The target was transcription initiation factor IIB from Natrialbaceae, possibly a single domain of it.

Target sequence: MNTELELPIPVPRPQNVLPRLATTLEVPNEVRYRALEVADLAEKTRITIGRHPHGVAAACLYIAAQELGQQLTQRVIADVAGISATTLRTHRTVLLEALNDREVEH

Starting binder: QEEIYALLERLKEADDPDDFKTLASLLIRRARKEFREAGLDERLERLRRTARRMIRNDYASEKERKQFIREFERAWEAVMEARRRQ

None of these binders was made or assayed, so every structure and binding effect described here is a prediction.

## Variant 1: L23P

L23P came out far behind the starting design in the prediction. Leu23, in the binder's second helix, had rested against target Gln66. Proline lost that contact, and nearby binder Asp19 lost its hydrogen bond to target Tyr62. Proline lacks a backbone NH and probably distorted this central helix.

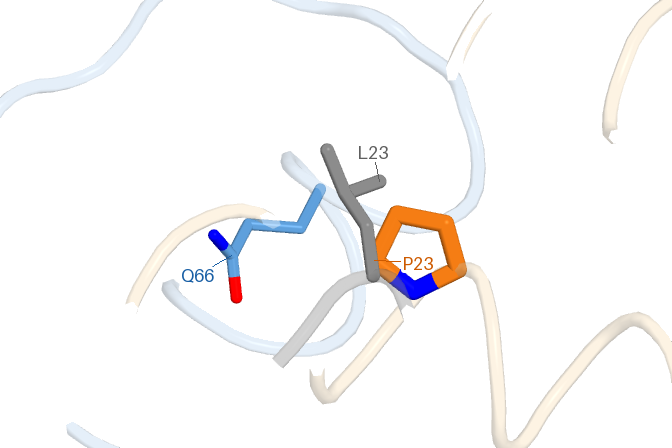
L23P beside target Gln66, with the old side chain gray, the new one orange and target residues blue. Throughout, dashed lines are the polar contacts of just the one model drawn; only those that persist from model to model count as bonds in the text.

## Variant 2: L23M

With L23M, the calculation showed essentially no change. Methionine only grazed target Gln66, but it is flexible, suits a helix and is close to leucine in size, which may have made it an adequate substitute.

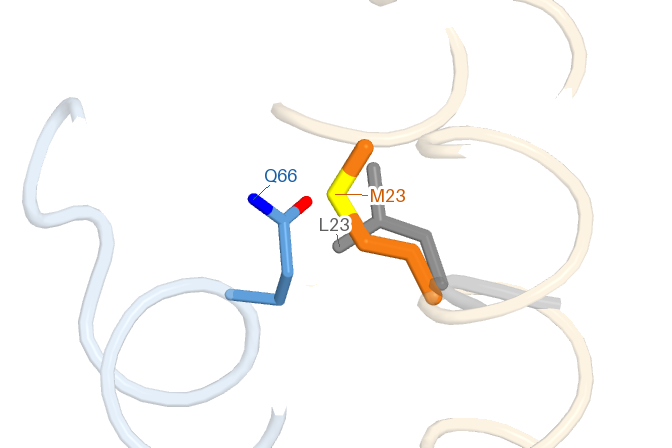
L23M beside target Gln66.

## Variant 3: L23Y

The calculation strongly disfavored L23Y. The model could not place this variant reliably on the target, so its contacts were unknown. A rigid aromatic ring may have been too bulky for the space by target Gln66 that leucine or methionine could occupy.

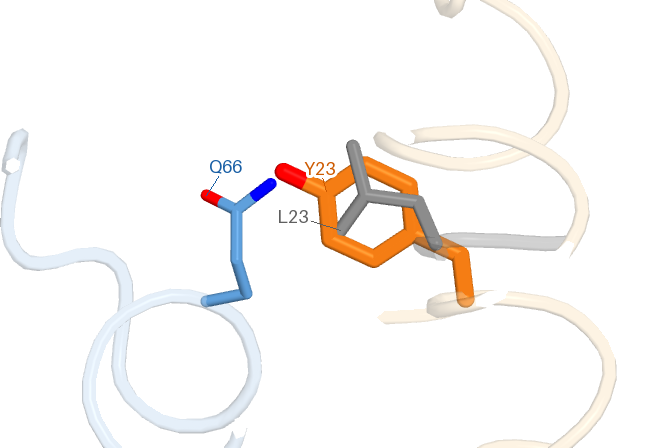
L23Y near target Gln66.

## Variant 4: R36G

R36G performed about as well as the starting design in silico. Arg36, farther along the second helix, had only brushed target Val104, and glycine made no lasting contact. The side chain apparently contributed little at this edge of the interface.

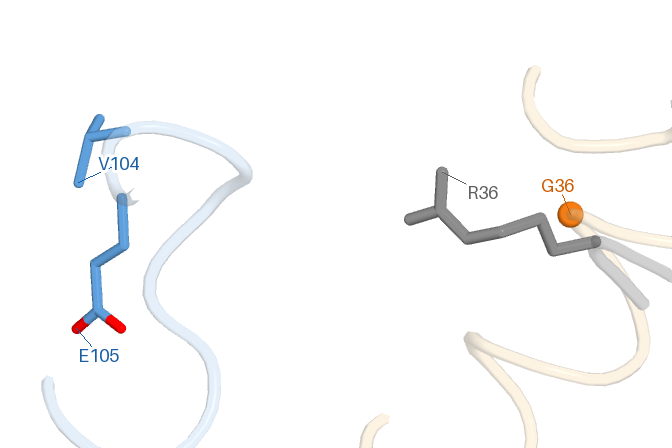
R36G near target Val104 and Glu105.

## Variant 5: R32K/R74E

R32K/R74E left the prediction about level. Arg32, in the second helix, had hydrogen-bonded to target Asn100, including its backbone, whereas lysine merely skimmed target Asn100, Arg102 and Glu103. Binder position 74, in the fourth helix, stayed off the interface with either charge. The Arg32 bonds looked dispensable.

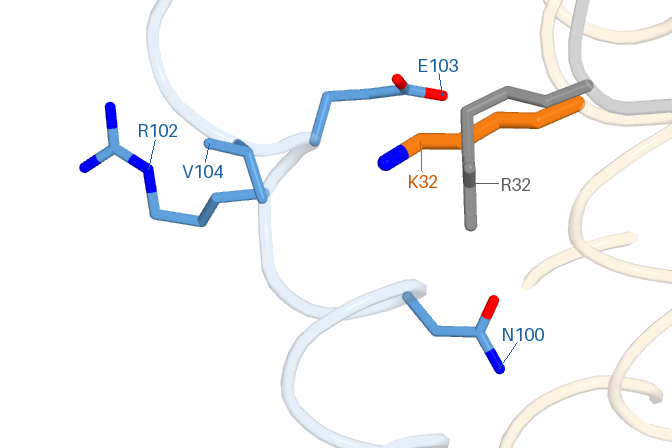
R32K with target Asn100, Arg102, Glu103 and Val104.

## Variant 6: E3M

E3M came out ahead in the prediction and became the current lead. Glu3, in the binder's first helix, had made no persistent target contact, while methionine lightly touched target Glu67 and Leu68. Such faint contact hardly explained the gain alone. Removing a negative charge near target Glu67 may also have helped.

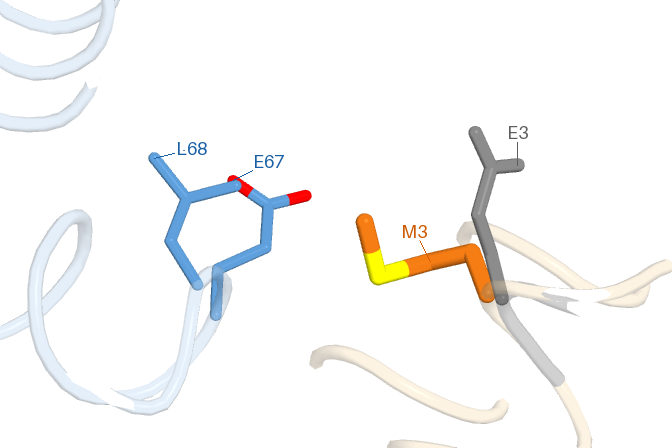
E3M with target Glu67 and Leu68.

## Variant 7: D19N/E45K

By the model, D19N/E45K was less likely to bind than the current lead. Early in the second helix, Asn19 kept aspartate's hydrogen bond to target Tyr62 but lost its contact with target Gln66. Binder position 45, in the third helix, did not engage the target before or after. A neutral amide may accept tyrosine's hydrogen bond less well than a carboxylate, but neither replacement was tried alone.

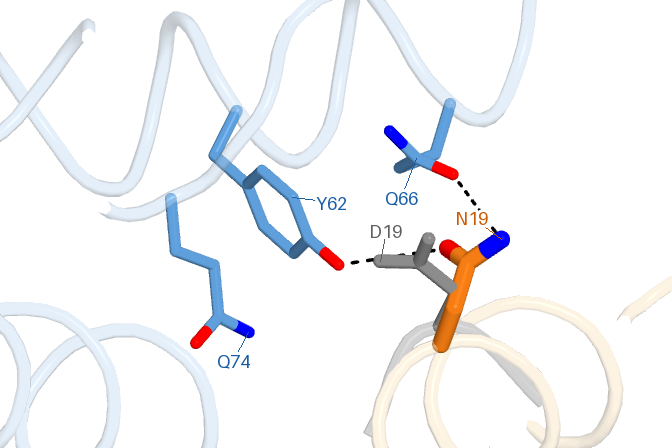
D19N with target Tyr62, Gln66 and Gln74.

## Variant 8: D18L

D18L was computed to be highly unfavorable. Asp18, early in the second helix, had formed a salt bridge with target Arg92. Leucine lay against target Arg89 and Arg92 but could not balance their charge. Binder Thr22 also lost its hydrogen bond to target Arg92, and binder Leu26 its contact with target Leu96, suggesting that the disturbance spread along the helix.

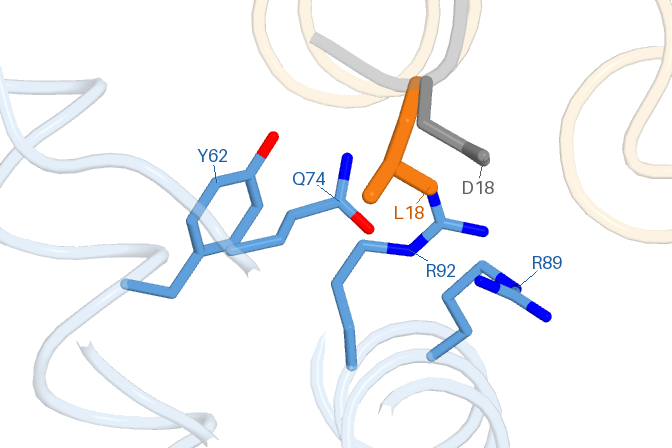
D18L with target Tyr62, Gln74, Arg89 and Arg92.

## Variant 9: D18L/R29I

D18L/R29I finished roughly even with the current lead in silico. Leu18 again gave up the salt bridge, lying against target Gln74, Arg89 and Arg92. In the second helix, Arg29 had touched target Leu99 and hydrogen-bonded to its backbone, but sat near the like charge of target Arg34. Isoleucine instead nestled against target Leu99, Asn100 and Glu103.

Since D18L alone had fared so poorly, R29I appeared to compensate, perhaps by relieving repulsion while adding packing. Neither replacement was carried forward.

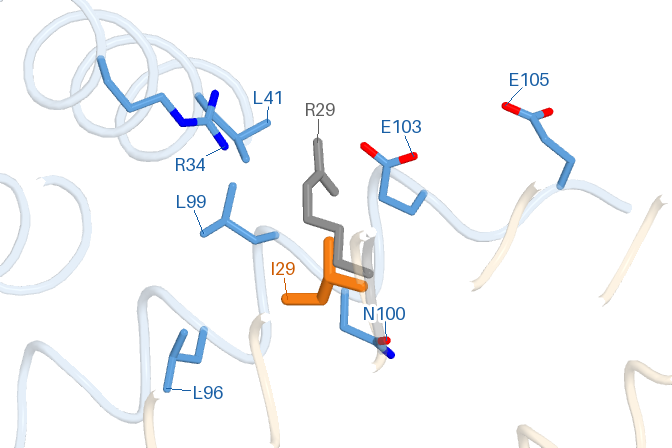
R29I with target Arg34, Leu99, Asn100, Glu103 and nearby residues.

## Variant 10: T22D/R29E

T22D/R29E was much less likely to bind, by the model, and yielded no dependable complex. Thr22, in the second helix, had fitted among target Tyr62, Gln66 and Leu96 while hydrogen-bonding to target Arg92. Burying a carboxylate there may have been costly. Glu29 reversed the binder's charge near target Arg34, but the acidic target Glu67 and Glu103 were also nearby. Either replacement could have been responsible.

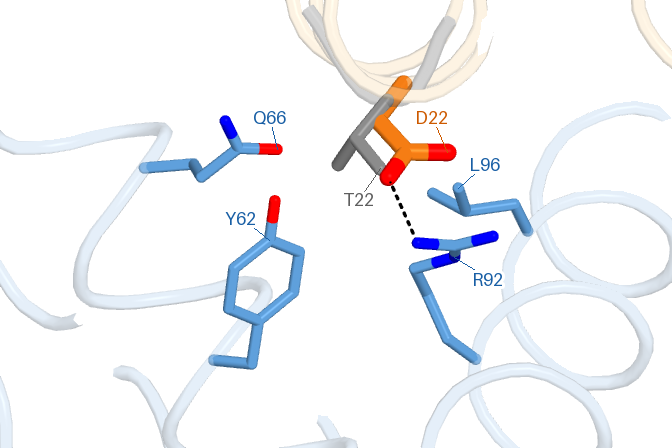
T22D with target Tyr62, Gln66, Arg92 and Leu96.

## Variant 11: T22L

T22L badly underperformed in silico, leaving the binder's position uncertain. Leucine is larger than threonine and has no hydroxyl to offer target Arg92. This isolated replacement suggested that the site called for a small side chain able to both pack and hydrogen-bond.

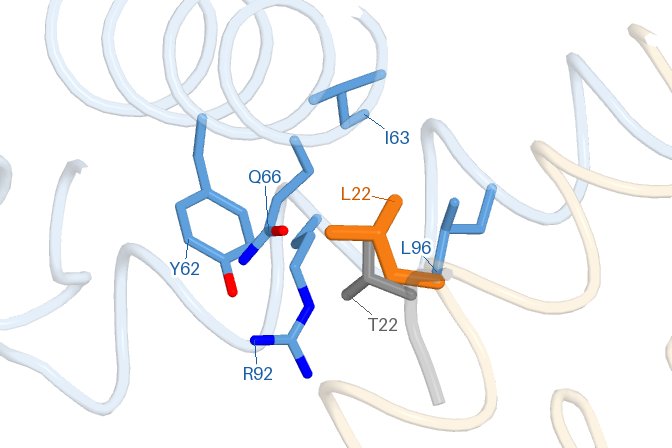
T22L with target Tyr62, Ile63, Gln66, Arg92 and Leu96.

## Variant 12: L7E/R30F

The prediction put L7E/R30F far behind, with no trustworthy binding arrangement. Both original binder residues had met target Glu67: Leu7 leaned against it from the first helix, and Arg30 formed a salt bridge from the second. Glutamate would bring a like charge to that spot, and phenylalanine could offer no polar partner. Their separate effects remained unknown.

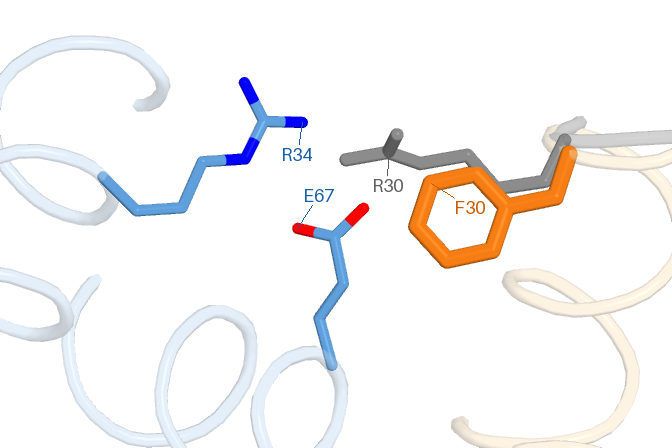
R30F with target Arg34 and Glu67, the variant overlaid on the earlier design's pose.

## Variant 13: S25M

The calculation favored S25M, which joined E3M in the current lead. Ser25, midway along the second helix, had touched target Leu96 and hydrogen-bonded to target Asn100. Methionine gave up the side-chain bond but kept the one from its backbone, and stretched across target Leu96, Glu97 and Asn100. Binder Arg29 also gained a backbone hydrogen bond to target Asn100. Broader packing probably outweighed the lost hydroxyl.

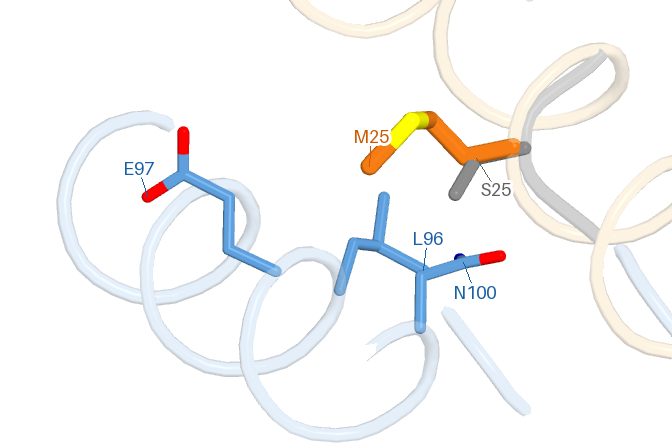
S25M with target Leu96, Glu97 and Asn100.

## Variant 14: R32E

R32E made no clear difference to the prediction. Glutamate dropped Arg32's hydrogen bond to the backbone of target Asn100 and made no stable contact of its own. Binder Arg48 picked up a bond to target Asn100, while binder Arg52 lost a salt bridge to target Glu97. As with lysine earlier, position 32 seemed tolerant.

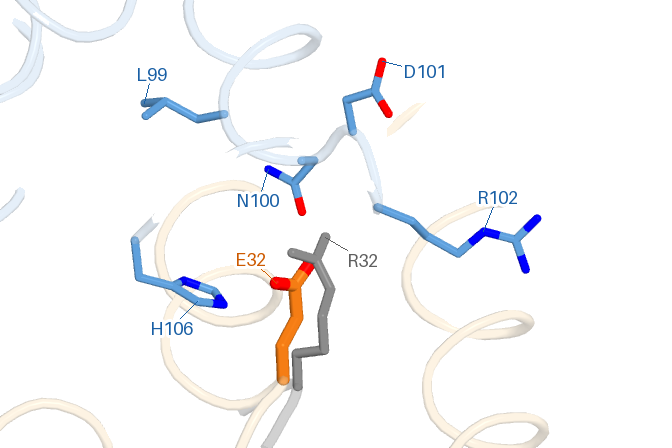
R32E with target Leu99, Asn100, Asp101, Arg102 and His106.

## Variant 15: L26I/R30K

By the model, L26I/R30K was about as likely to bind as the current lead. In the second helix, Ile26 kept leucine's contacts with target Gln66 and Glu67, and traded target Leu96 for Ile63. Lys30 preserved both the salt bridge to target Glu67 and the like-charge approach to target Arg34. The chemistry had changed little.

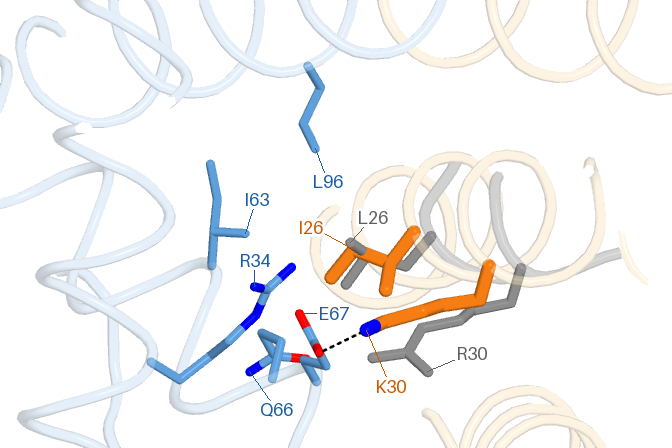
L26I/R30K with target Arg34, Ile63, Gln66, Glu67 and Leu96.

## Variant 16: R10I

R10I was strongly disfavored by the calculation, which found no convincing placement for it. From the first helix, Arg10 had hydrogen-bonded to the backbone of target Glu67 and lain against target Gly69. Carbonyls at the end of a target helix make good partners for arginine. Isoleucine, shorter and nonpolar, presumably could not supply that anchor.

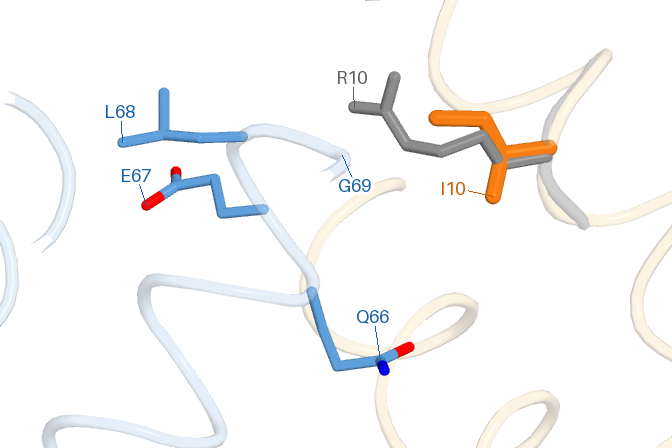
R10I with target Gln66, Glu67, Leu68 and Gly69, the variant superimposed on the earlier design's pose.

## Variant 17: R29S/R30H

R29S/R30H outperformed the current lead in silico and took its place. Both binder arginines had sat near the positive charge of target Arg34. Ser29 kept the contact with target Leu99 and hydrogen-bonded to the backbone of target Leu99 and Asn100, as well as the latter's side chain. His30 exchanged the salt bridge to target Glu67 for a hydrogen bond and settled against target Glu67 and Val104.

Elsewhere, binder Met3, Ile28 and Arg32 gained packing with target Glu67, Asn100 and Glu103, respectively. Less repulsion and a closer fit plausibly explained the result, though neither replacement could be credited alone.

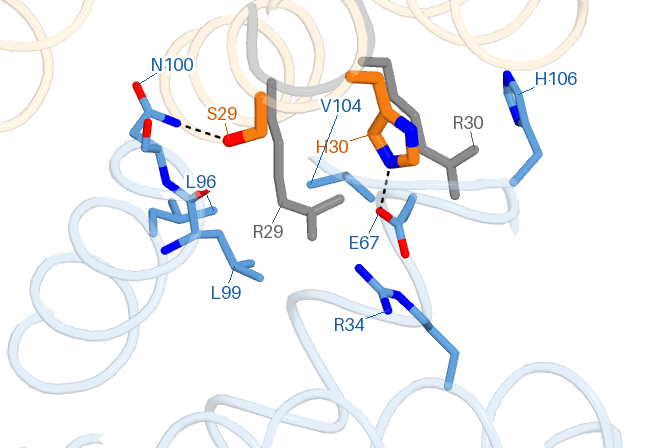
R29S/R30H with target Arg34, Glu67, Leu99, Asn100, Val104 and nearby residues.

## Variant 18: L23A/R32Y

L23A/R32Y fell far behind in the prediction, and the model could not settle on a bound structure. Alanine removed most of the side chain that had met target Gln66, while tyrosine replaced an arginine touching target Asn100 and Glu103. Earlier variants made binder position 23 the likelier cause, but a ring at position 32 had never been tried alone.

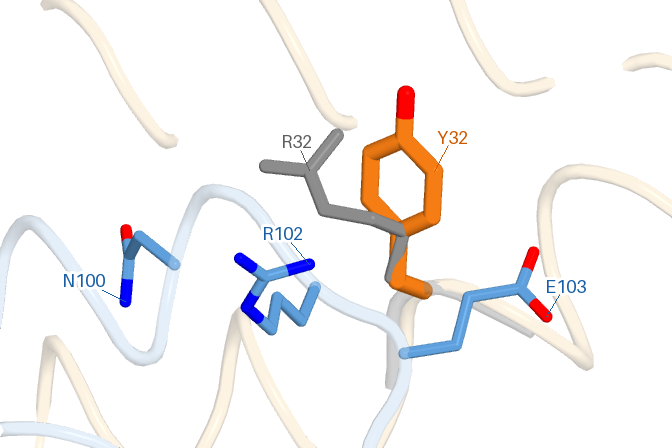
R32Y with target Asn100, Arg102 and Glu103, the variant laid over the earlier design's pose.

## What the predictions favored

The best design was variant 17, carrying E3M/S25M/R29S/R30H. It came out far ahead of the starting design in the prediction, with a confidently modelled interface.

Final binder: QEMIYALLERLKEADDPDDFKTLAMLLISHARKEFREAGLDERLERLRRTARRMIRNDYASEKERKQFIREFERAWEAVMEARRRQ

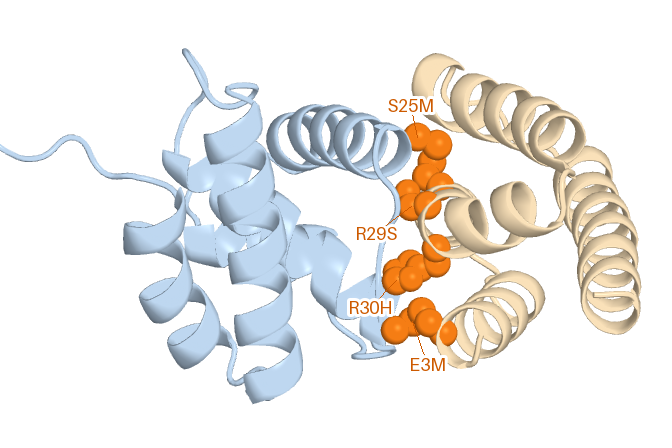
The final complex, with the target pale blue, the binder pale orange and side chains that differ from the start as orange spheres.

The binder's second helix carried most of the modelled interface. At its beginning, the predictions favored Asp18 opposite target Arg92 and, less certainly, Asp19 at target Tyr62. Position 22 suited the small, hydroxyl-bearing threonine, and position 23 a medium-sized nonpolar side chain, leucine or methionine, beside target Gln66. Farther along, the calculation preferred methionine at 25 over target Leu96, accepted an aliphatic residue at 26, and favored Ser29 and His30 together as polar partners for target Leu99, Asn100 and Glu67.

In the first helix, the predictions favored Arg10 reaching the target backbone and nonpolar residues at 3 and, tentatively, 7 beside target Glu67. The third helix added salt bridges from Arg52 and Arg56 to target Glu97, though neither was varied. Binder positions 32 and 36 appeared more forgiving.

The predictions argued against proline or tyrosine at binder position 23, leucine at 22, isoleucine at 10, and leucine at 18 without a compensating change. More tentatively, they discouraged acidic residues facing target Glu67 and arginines crowded near target Arg34.